User: The target is an HNH nuclease domain-containing protein from Cyanobacteriota.

Target sequence: METNSADNLARLYGELFVLLQQEEKLRQETERKLEKAKAVIDPRKQFNNWLKTNSGQTWKRKQFELQGSMCAACKTSLRFEDAVVHHVLPLKDFGSAANKPENFKLLHPGCNLAIGTKIVDF

Starting nanobody, numbered sequentially along the chain: EVQLVESGGGLVQAGGSLRLSCAASGFTVSSYRMGWYRQAPGKQRVVVASIDSEGTTFYPDSVKGRFTISRDNAKNTVYLQMNSLKPEDTAVYYCAKLGNPQGDQDHWGQGTQVTVSS

Co-folded model of the target and the binder:
């Protein structure tokens, strides 16, 4: 009779241990799913991938011509192979909304670094 | 002299709406990038809307679909329509004329307080 309580406690501790292991497994699965979803919706990755496509390169060439072969920041000569695509409204604040061609300018690498994430009027 | 004067702030219940106005003088608003920024106590000033000289607008995800920037060129005024307001929108709101990369400075208004109660 007295041993029924001890046996019940041992069983409950075993069940608790299994539940804690299951909770940790679920937490790890949730973290993996969140990281996977974040990678799919990463605005920088989306932009970089688009720029590598024929569509992205066609846009870049057209934009370069529209800018008269000049950096939008310093207004001096820019070589196409040196041109860096700058987000006028930065990805860190606007996310995927910043990945619109009307938000892009071509700059010298140095001009791009100097502006950083400051919003300026081009 | 460039001047920006914000108005239309106040106290509003969550879910409510406010329209902010930014009356500009000393320049033509349609010739420059204009922005609305906000600053909550103890936090950095952050952009919530931008409109460029071509009329193109941009919004961060936190306000997209709720906030709308517009301008009235005849009145030389920029607006921020704020709908579905939340307590986390509580801040001082600033209108800005943004400078260019050639070294022109940003110009700011004095700000208008928006407080959203639950």
């Amino acid at each position: 009779m007295e041993t029924n309580s001890a046996d019940n406690l041992a069983r409950l501790y075993g069940e608790l241990f299994v539940l804690l292991q299951q909770e940790e497994k679920l937490r790890q699965e949730t973290e993996r799913k969140l990281e996977k979803a974040k990678a799919v919706i990463d605005p920088r990755k989306q932009f970089n991938n688009w720029l590598k496509t024929n569509s992205g390169q066609t846009w870049k060439r057209k934009q370069f011509e529209l800018q008269g072969s000049m950096c939008a920041a310093c207004k001096t000569s820019l070589r196409f192979e040196d041109a860096v695509v700058h987000h006028v409204l930065p990805l860190k604040d606007f996310g995927s909304a910043a990945n619109k061609p009307e938000n892009f300018k071509l700059l010298h690498p140095g001009c791009n670094l100097a502006i950083g994430t400051k919003i300026v009027d081009f | 002299e460039v001047q920006l004067v914000e108005s239309g702030g106040g106290l509003v219940q969550a879910g409510g709406s406010l329209r902010l106005s930014c009356a500009a003088s000393g320049f033509t608003v349609s010739s420059y990038r204009m922005g609305w920024y906000r600053q909550a106590p103890g936090k950095q000033r952050v952009v919530v809307a931008s409109i460029d000289s071509e009329g193109t607008t941009f919004y961060p995800d936190s306000v997209k679909g709720r906030f709308t920037i517009s301008r009235d060129n005849a009145k030389n005024t920029v607006y921020l329509q704020m709908n579905s307001l939340k307590p986390e929108d509580t801040a001082v709101y600033y209108c800005a004329k943004l400078g260019n990369p050639q070294g022109d400075q940003d110009h700011w208004g004095q700000g208008t307080q928006v407080t959203v109660s639950s």

Expert: Every structure and effect discussed here is predicted, and none rests on a binding measurement.

User: What happens with T56K and Q102F together in the binder?

Expert: Thr56 in CDR2 only grazes target Glu102, while Gln102 in CDR3 hydrogen-bonds to the backbone of target Ala73. The variant underperforms the starting design in silico, so neither substitution is kept. It has no reliable modelled placement on the target, and the loss cannot be assigned to either change alone.

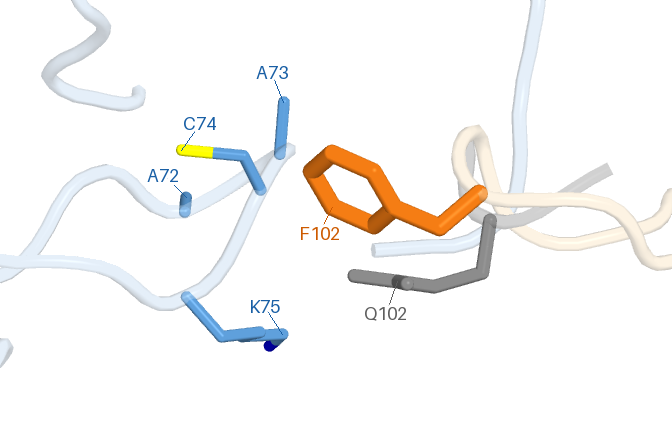
Q102F laid onto the earlier pose near target Ala73 and Cys74, with the old side chain gray, the new one orange and target residues blue. Throughout, dashed lines are the polar contacts of just the one model drawn; the discussion ignores those that don't recur across predictions.

User: How does N100R fare?

Expert: Asn100 in CDR3 makes only faint contact with target Val120 and Asp121. Predicted binding is stronger, and this becomes the best design so far. Arg100 lies against target Asp121 and forms a salt bridge with it, so its reach and positive charge probably explain the gain. Nearby, binder Gln102 picks up target Cys74, while binder Pro101 loses target Ile115.

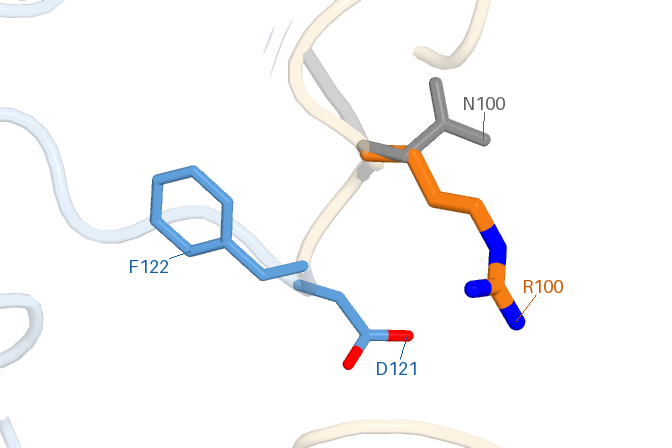
N100R beside target Asp121 and Phe122.

User: With Arg100 in place, what does D106N do?

Expert: Asp106 in CDR3 forms a salt bridge with target Lys118. The modelled interface deteriorates, so aspartate stays. Asn106 loses that pairing and merely brushes target Ile119. The two side chains are nearly the same size, which points to the missing negative charge as the cause.

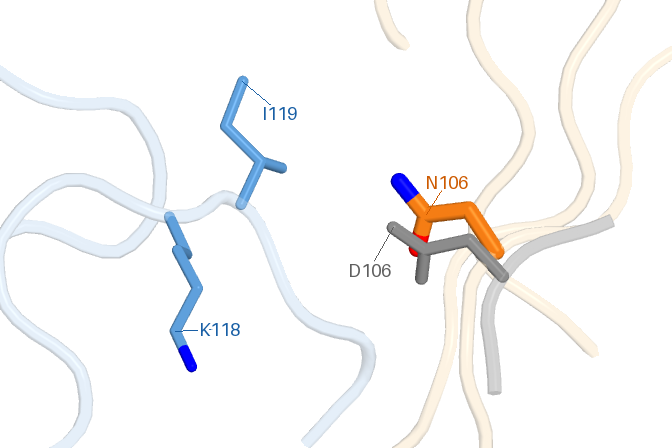
D106N with target Lys118 and Ile119.

User: And R33K?

Expert: Arg33 in CDR1 rests against target Asp121 and hydrogen-bonds to it through its own backbone. Predicted binding is far weaker with lysine, and Arg33 is retained. No dependable pose emerges to show why. Since lysine is also positive, the position seems to need more than charge, perhaps arginine's longer reach or flat guanidinium group.

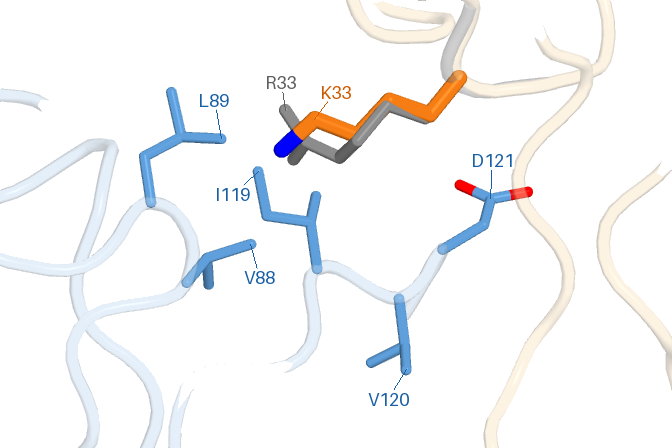
R33K laid onto the earlier pose, near target Ile119, Val120 and Asp121.

User: What about G99M combined with R100Y?

Expert: Both CDR3 residues engage target Asp121, Gly99 through a hydrogen bond between backbones and Arg100 through packing and its salt bridge. The pair is expected to hurt badly and is dropped. The variant cannot be placed with confidence. Methionine may crowd the close backbone approach, and tyrosine removes the charge, but this variant cannot separate those effects.

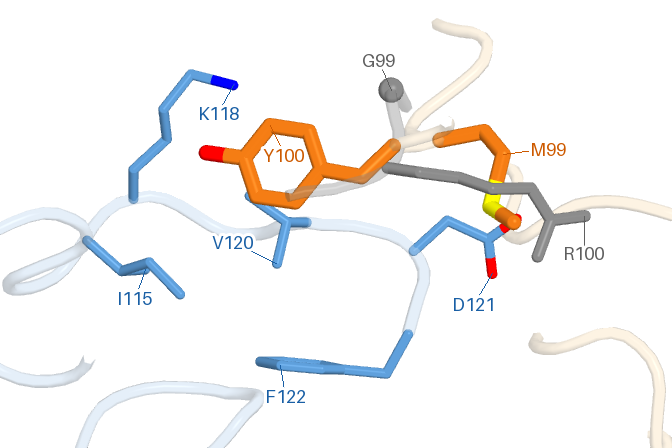
G99M and R100Y laid onto the earlier pose, around target Val120, Asp121 and Phe122.

User: What is the effect of L98R?

Expert: Leu98 in CDR3 sits against target Ile119. This variant underperforms in silico, leaving leucine in place. Arg98 still contacts target Ile119 and even adds a hydrogen bond to its backbone, so the contacts alone do not explain the result. One possibility is the cost of partly burying a charge beside a hydrophobic side chain.

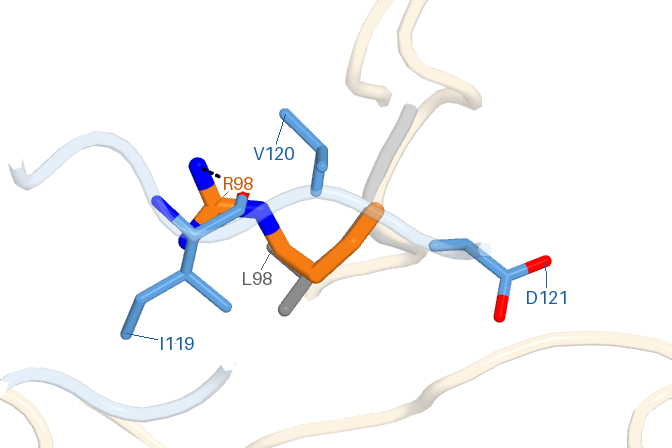
L98R near target Ile119, Val120 and Asp121, with the old binder laid onto the new pose.

User: How about P101T?

Expert: Pro101 in CDR3 nestles among target Ala73, Val120 and Phe122. The modelled interface deteriorates sharply, and proline is kept. Threonine's contacts are uncertain because no trustworthy pose is found. Proline plausibly both stiffens the loop and offers a nonpolar ring to this patch, and a more flexible, polar residue would do neither as well.

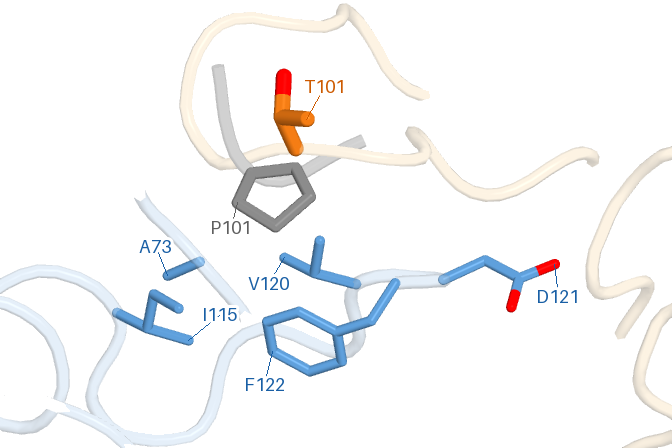
P101T among target Ala73, Val120 and Phe122.

User: What does T56N do?

Expert: In the best design so far, Thr56 in CDR2 has no consistent contact with the target. The substitution is expected to help and is carried forward alongside Arg100. Asn56 now lies against target Glu102. Its polar amide extends a little farther than threonine, which may suit this charged neighbour, although no hydrogen bond is modelled.

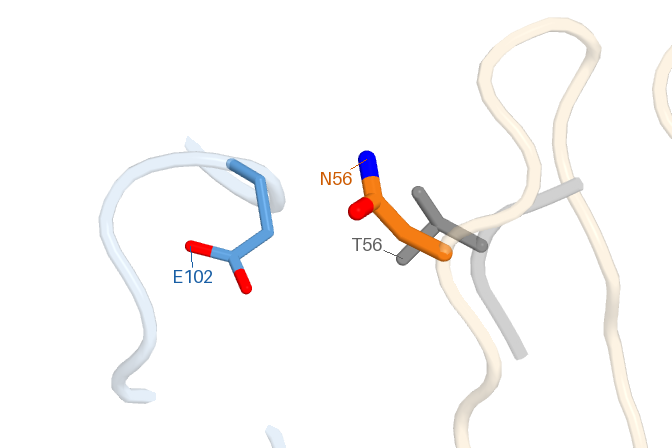
T56N next to target Glu102.

User: What if F58I and G99F are made together?

Expert: Phe58 in CDR2 contacts target Leu89, Phe94, Glu102 and Asn103, and binder Gly99 pairs its backbone with that of target Asp121. Predicted binding is much weaker, so both original residues remain. The variant finds no reliable arrangement on the target. Isoleucine may cover the patch less well than a ring, or phenylalanine may not fit where glycine sits; either or both could be responsible.

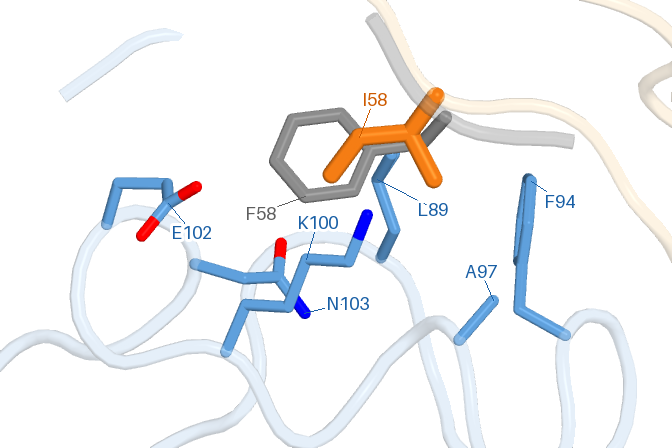
F58I with target Leu89, Phe94, Glu102 and Asn103.

User: And R100Y by itself?

Expert: Binder Arg100 supplies packing and a salt bridge at target Asp121. Tyrosine underperforms by a wide margin in silico and is not adopted. There is no convincing pose to inspect, but losing the charge pair is a likely cause. This substitution is damaging enough alone that its earlier pairing with G99M says little about methionine.

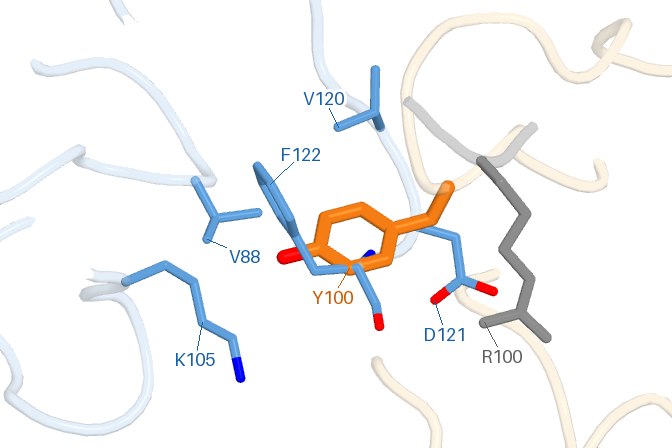
R100Y laid onto the earlier pose, by target Val120, Asp121 and Phe122.

User: How does Q102Y compare?

Expert: Binder Gln102 currently leans on target Cys74. The modelled interface improves, making this the best design so far. Tyr102 spreads across target Ala73, Cys74 and Cys111, and binder Arg33 gains a hydrogen bond to the backbone of target Val120. A broad aromatic ring probably covers these small, largely nonpolar residues better than a flexible amide does.

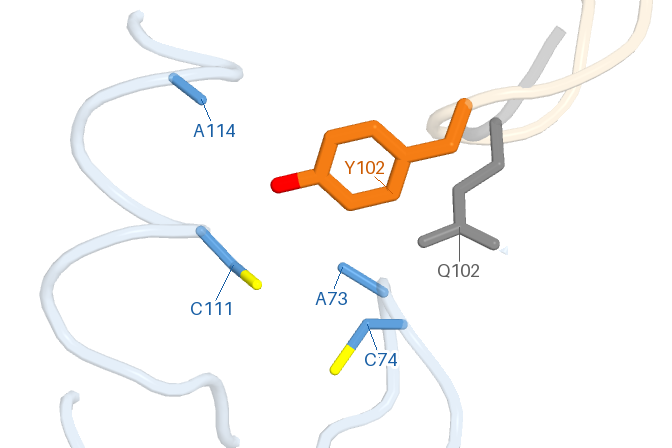
Q102Y against target Ala73, Cys74, Cys111 and Ala114.

User: What comes of F58H?

Expert: Binder Phe58 spans target Leu89 and Phe94 along with Glu102 and Asn103. Histidine is expected to hurt greatly, so phenylalanine stays. The variant's placement is unresolved. Histidine is aromatic but smaller and more polar, which suggests that this patch needs a sizeable hydrophobic face and that a ring alone is insufficient.

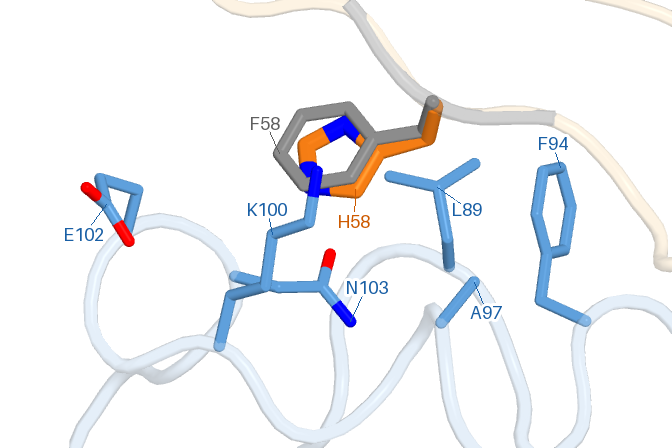
F58H laid onto the earlier pose, facing target Leu89, Phe94, Glu102 and Asn103.

User: What about D106Q?

Expert: Binder Asp106 pairs with the positive charge of target Lys118. With glutamine, predicted binding is far weaker, and the variant is set aside. Gln106 only skims target Ile119, and binder Arg33 loses its hydrogen bond to target Val120. Both neutral amides tried here give up the salt bridge, supporting a role for the charge; glutamine's extra length may also disturb the loop.

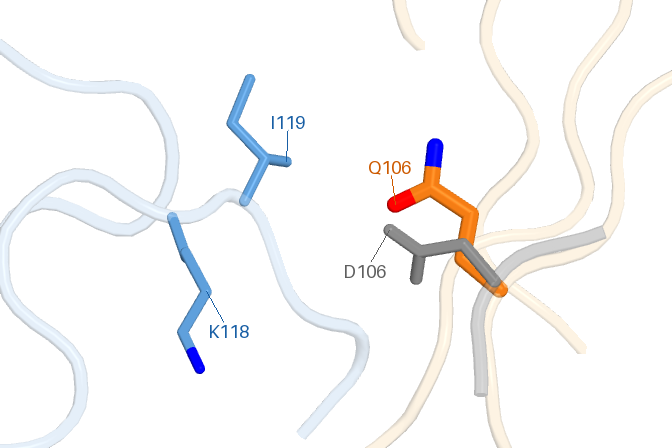
D106Q near target Lys118 and Ile119.

User: How does T57S turn out?

Expert: Thr57 in CDR2 has just a glancing contact with target Lys100. Predicted binding is essentially unchanged, and the best design so far keeps threonine. Ser57 makes no persistent target contact, so the lost methyl group probably contributes little to the interface.

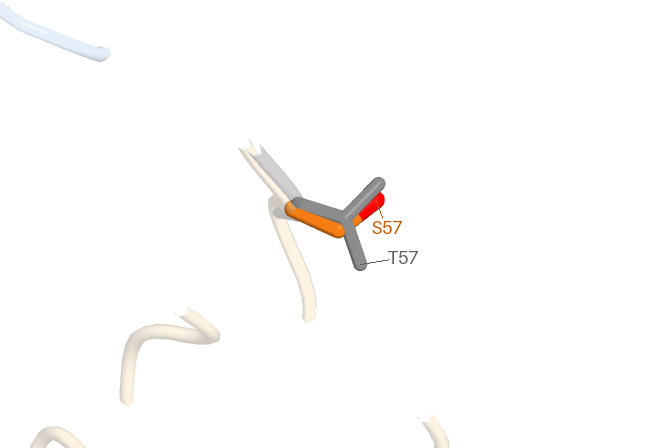
T57S, with no target residue close enough to be drawn.

User: What happens with Y32R plus Y102F?

Expert: Tyr32 in CDR1 scarcely reaches target Asp121, while binder Tyr102 covers target Ala73, Cys74 and Cys111. The variant outperforms the best design so far in silico, and both substitutions are kept.

Arg32 forms a salt bridge with target Asp121, and Phe102 keeps tyrosine's contacts while adding target Ala114 and Ile115. Binder Arg100 gains a hydrogen bond to the backbone of target Asp121, as binder Arg33 loses its bond to target Val120. The added charge pair may help, and removing the hydroxyl may let the ring settle into the nonpolar patch, but neither substitution can be credited separately.

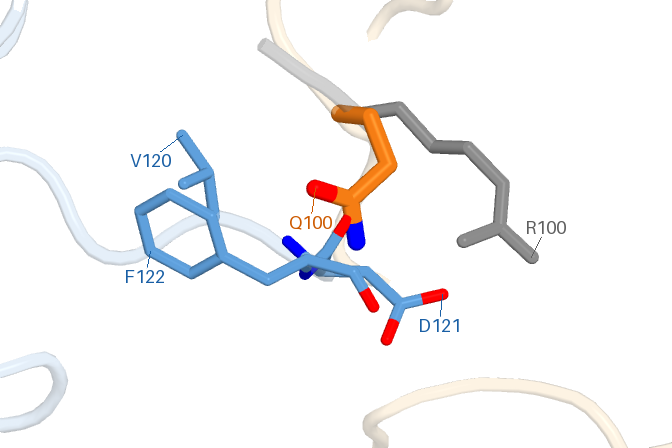
R100Q laid onto the earlier pose, beside target Val120, Asp121 and Phe122.

User: That skips R100Q, which comes just before this pair. How does it compare with the design that still has Tyr32 and Tyr102?

Expert: There, binder Arg100 lies against target Asp121 and forms a salt bridge with it. The modelled interface deteriorates severely with glutamine, so Arg100 is the residue carried into the Y32R and Y102F variant. No secure pose is obtained. Asparagine, tyrosine and glutamine all fall short of arginine here, suggesting that positive charge matters beyond length or hydrogen bonding.

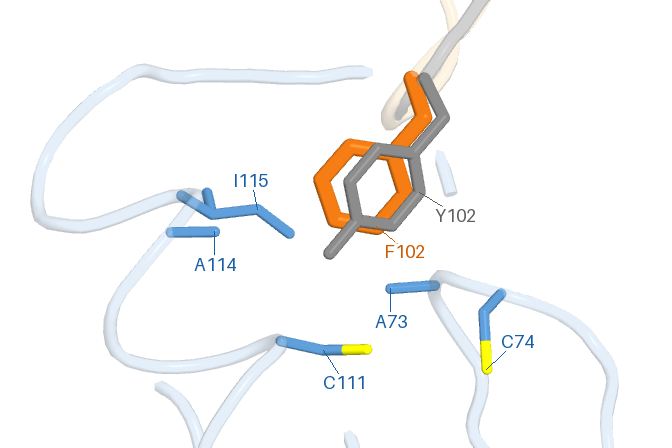
Y102F against target Ala73, Cys74, Cys111, Ala114 and Ile115.

User: With Arg32 and Phe102 in place, what does L98W do?

Expert: Binder Leu98 makes a hydrophobic contact with target Ile119. The variant performs about equally in silico, so leucine is retained. Trp98 touches the same residue, while binder Phe102 loses target Cys74. The position appears to tolerate a larger hydrophobic side chain without benefiting from it.

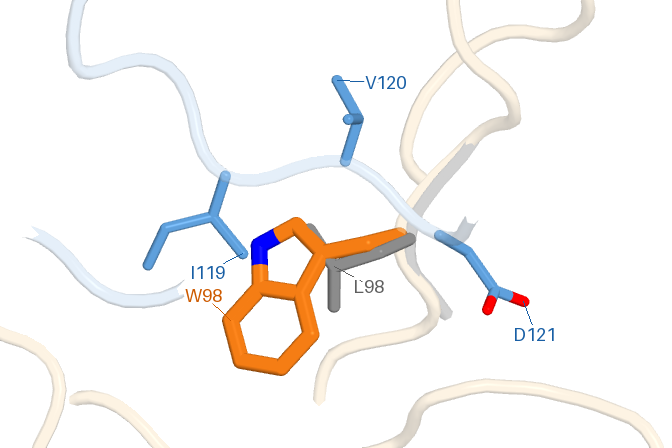
L98W near target Ile119, Val120 and Asp121.

User: Which design is best overall, and what does this target want from a binder?

Expert: The best design carries Y32R, T56N, N100R and Q102F. Its predicted binding is far stronger than the starting design's, and its interface is modelled with confidence.

Final sequence: EVQLVESGGGLVQAGGSLRLSCAASGFTVSSRRMGWYRQAPGKQRVVVASIDSEGNTFYPDSVKGRFTISRDNAKNTVYLQMNSLKPEDTAVYYCAKLGRPFGDQDHWGQGTQVTVSS

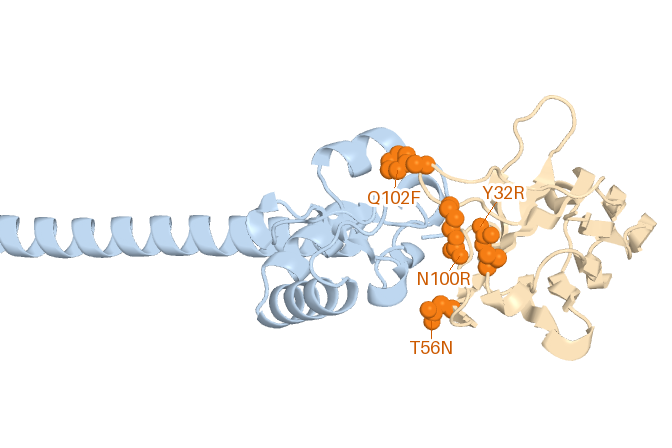
The final complex, with the target pale blue, the binder pale orange and side chains that differ from the start as orange spheres.

The predictions favor arginines around target Asp121: binder Arg32 and Arg100 form salt bridges, while Arg33 and Gly99 add backbone hydrogen bonds. They also favor nonpolar side chains on the surrounding patches. Binder Phe58 covers target Leu89 and Phe94, binder Leu98 meets target Ile119, and binder Pro101 fits against target Ala73, Val120 and Phe122. An aromatic ring at binder position 102 suits the surface around target Cys74 and Cys111. Asparagine is preferred at binder position 56, and a negative charge at 106.

The predictions disfavor neutral residues at binder positions 100 and 106, lysine at 33, histidine at 58, arginine at 98 and threonine at 101. Keeping Gly99 is prudent, although its bulky replacements appear only alongside other substitutions.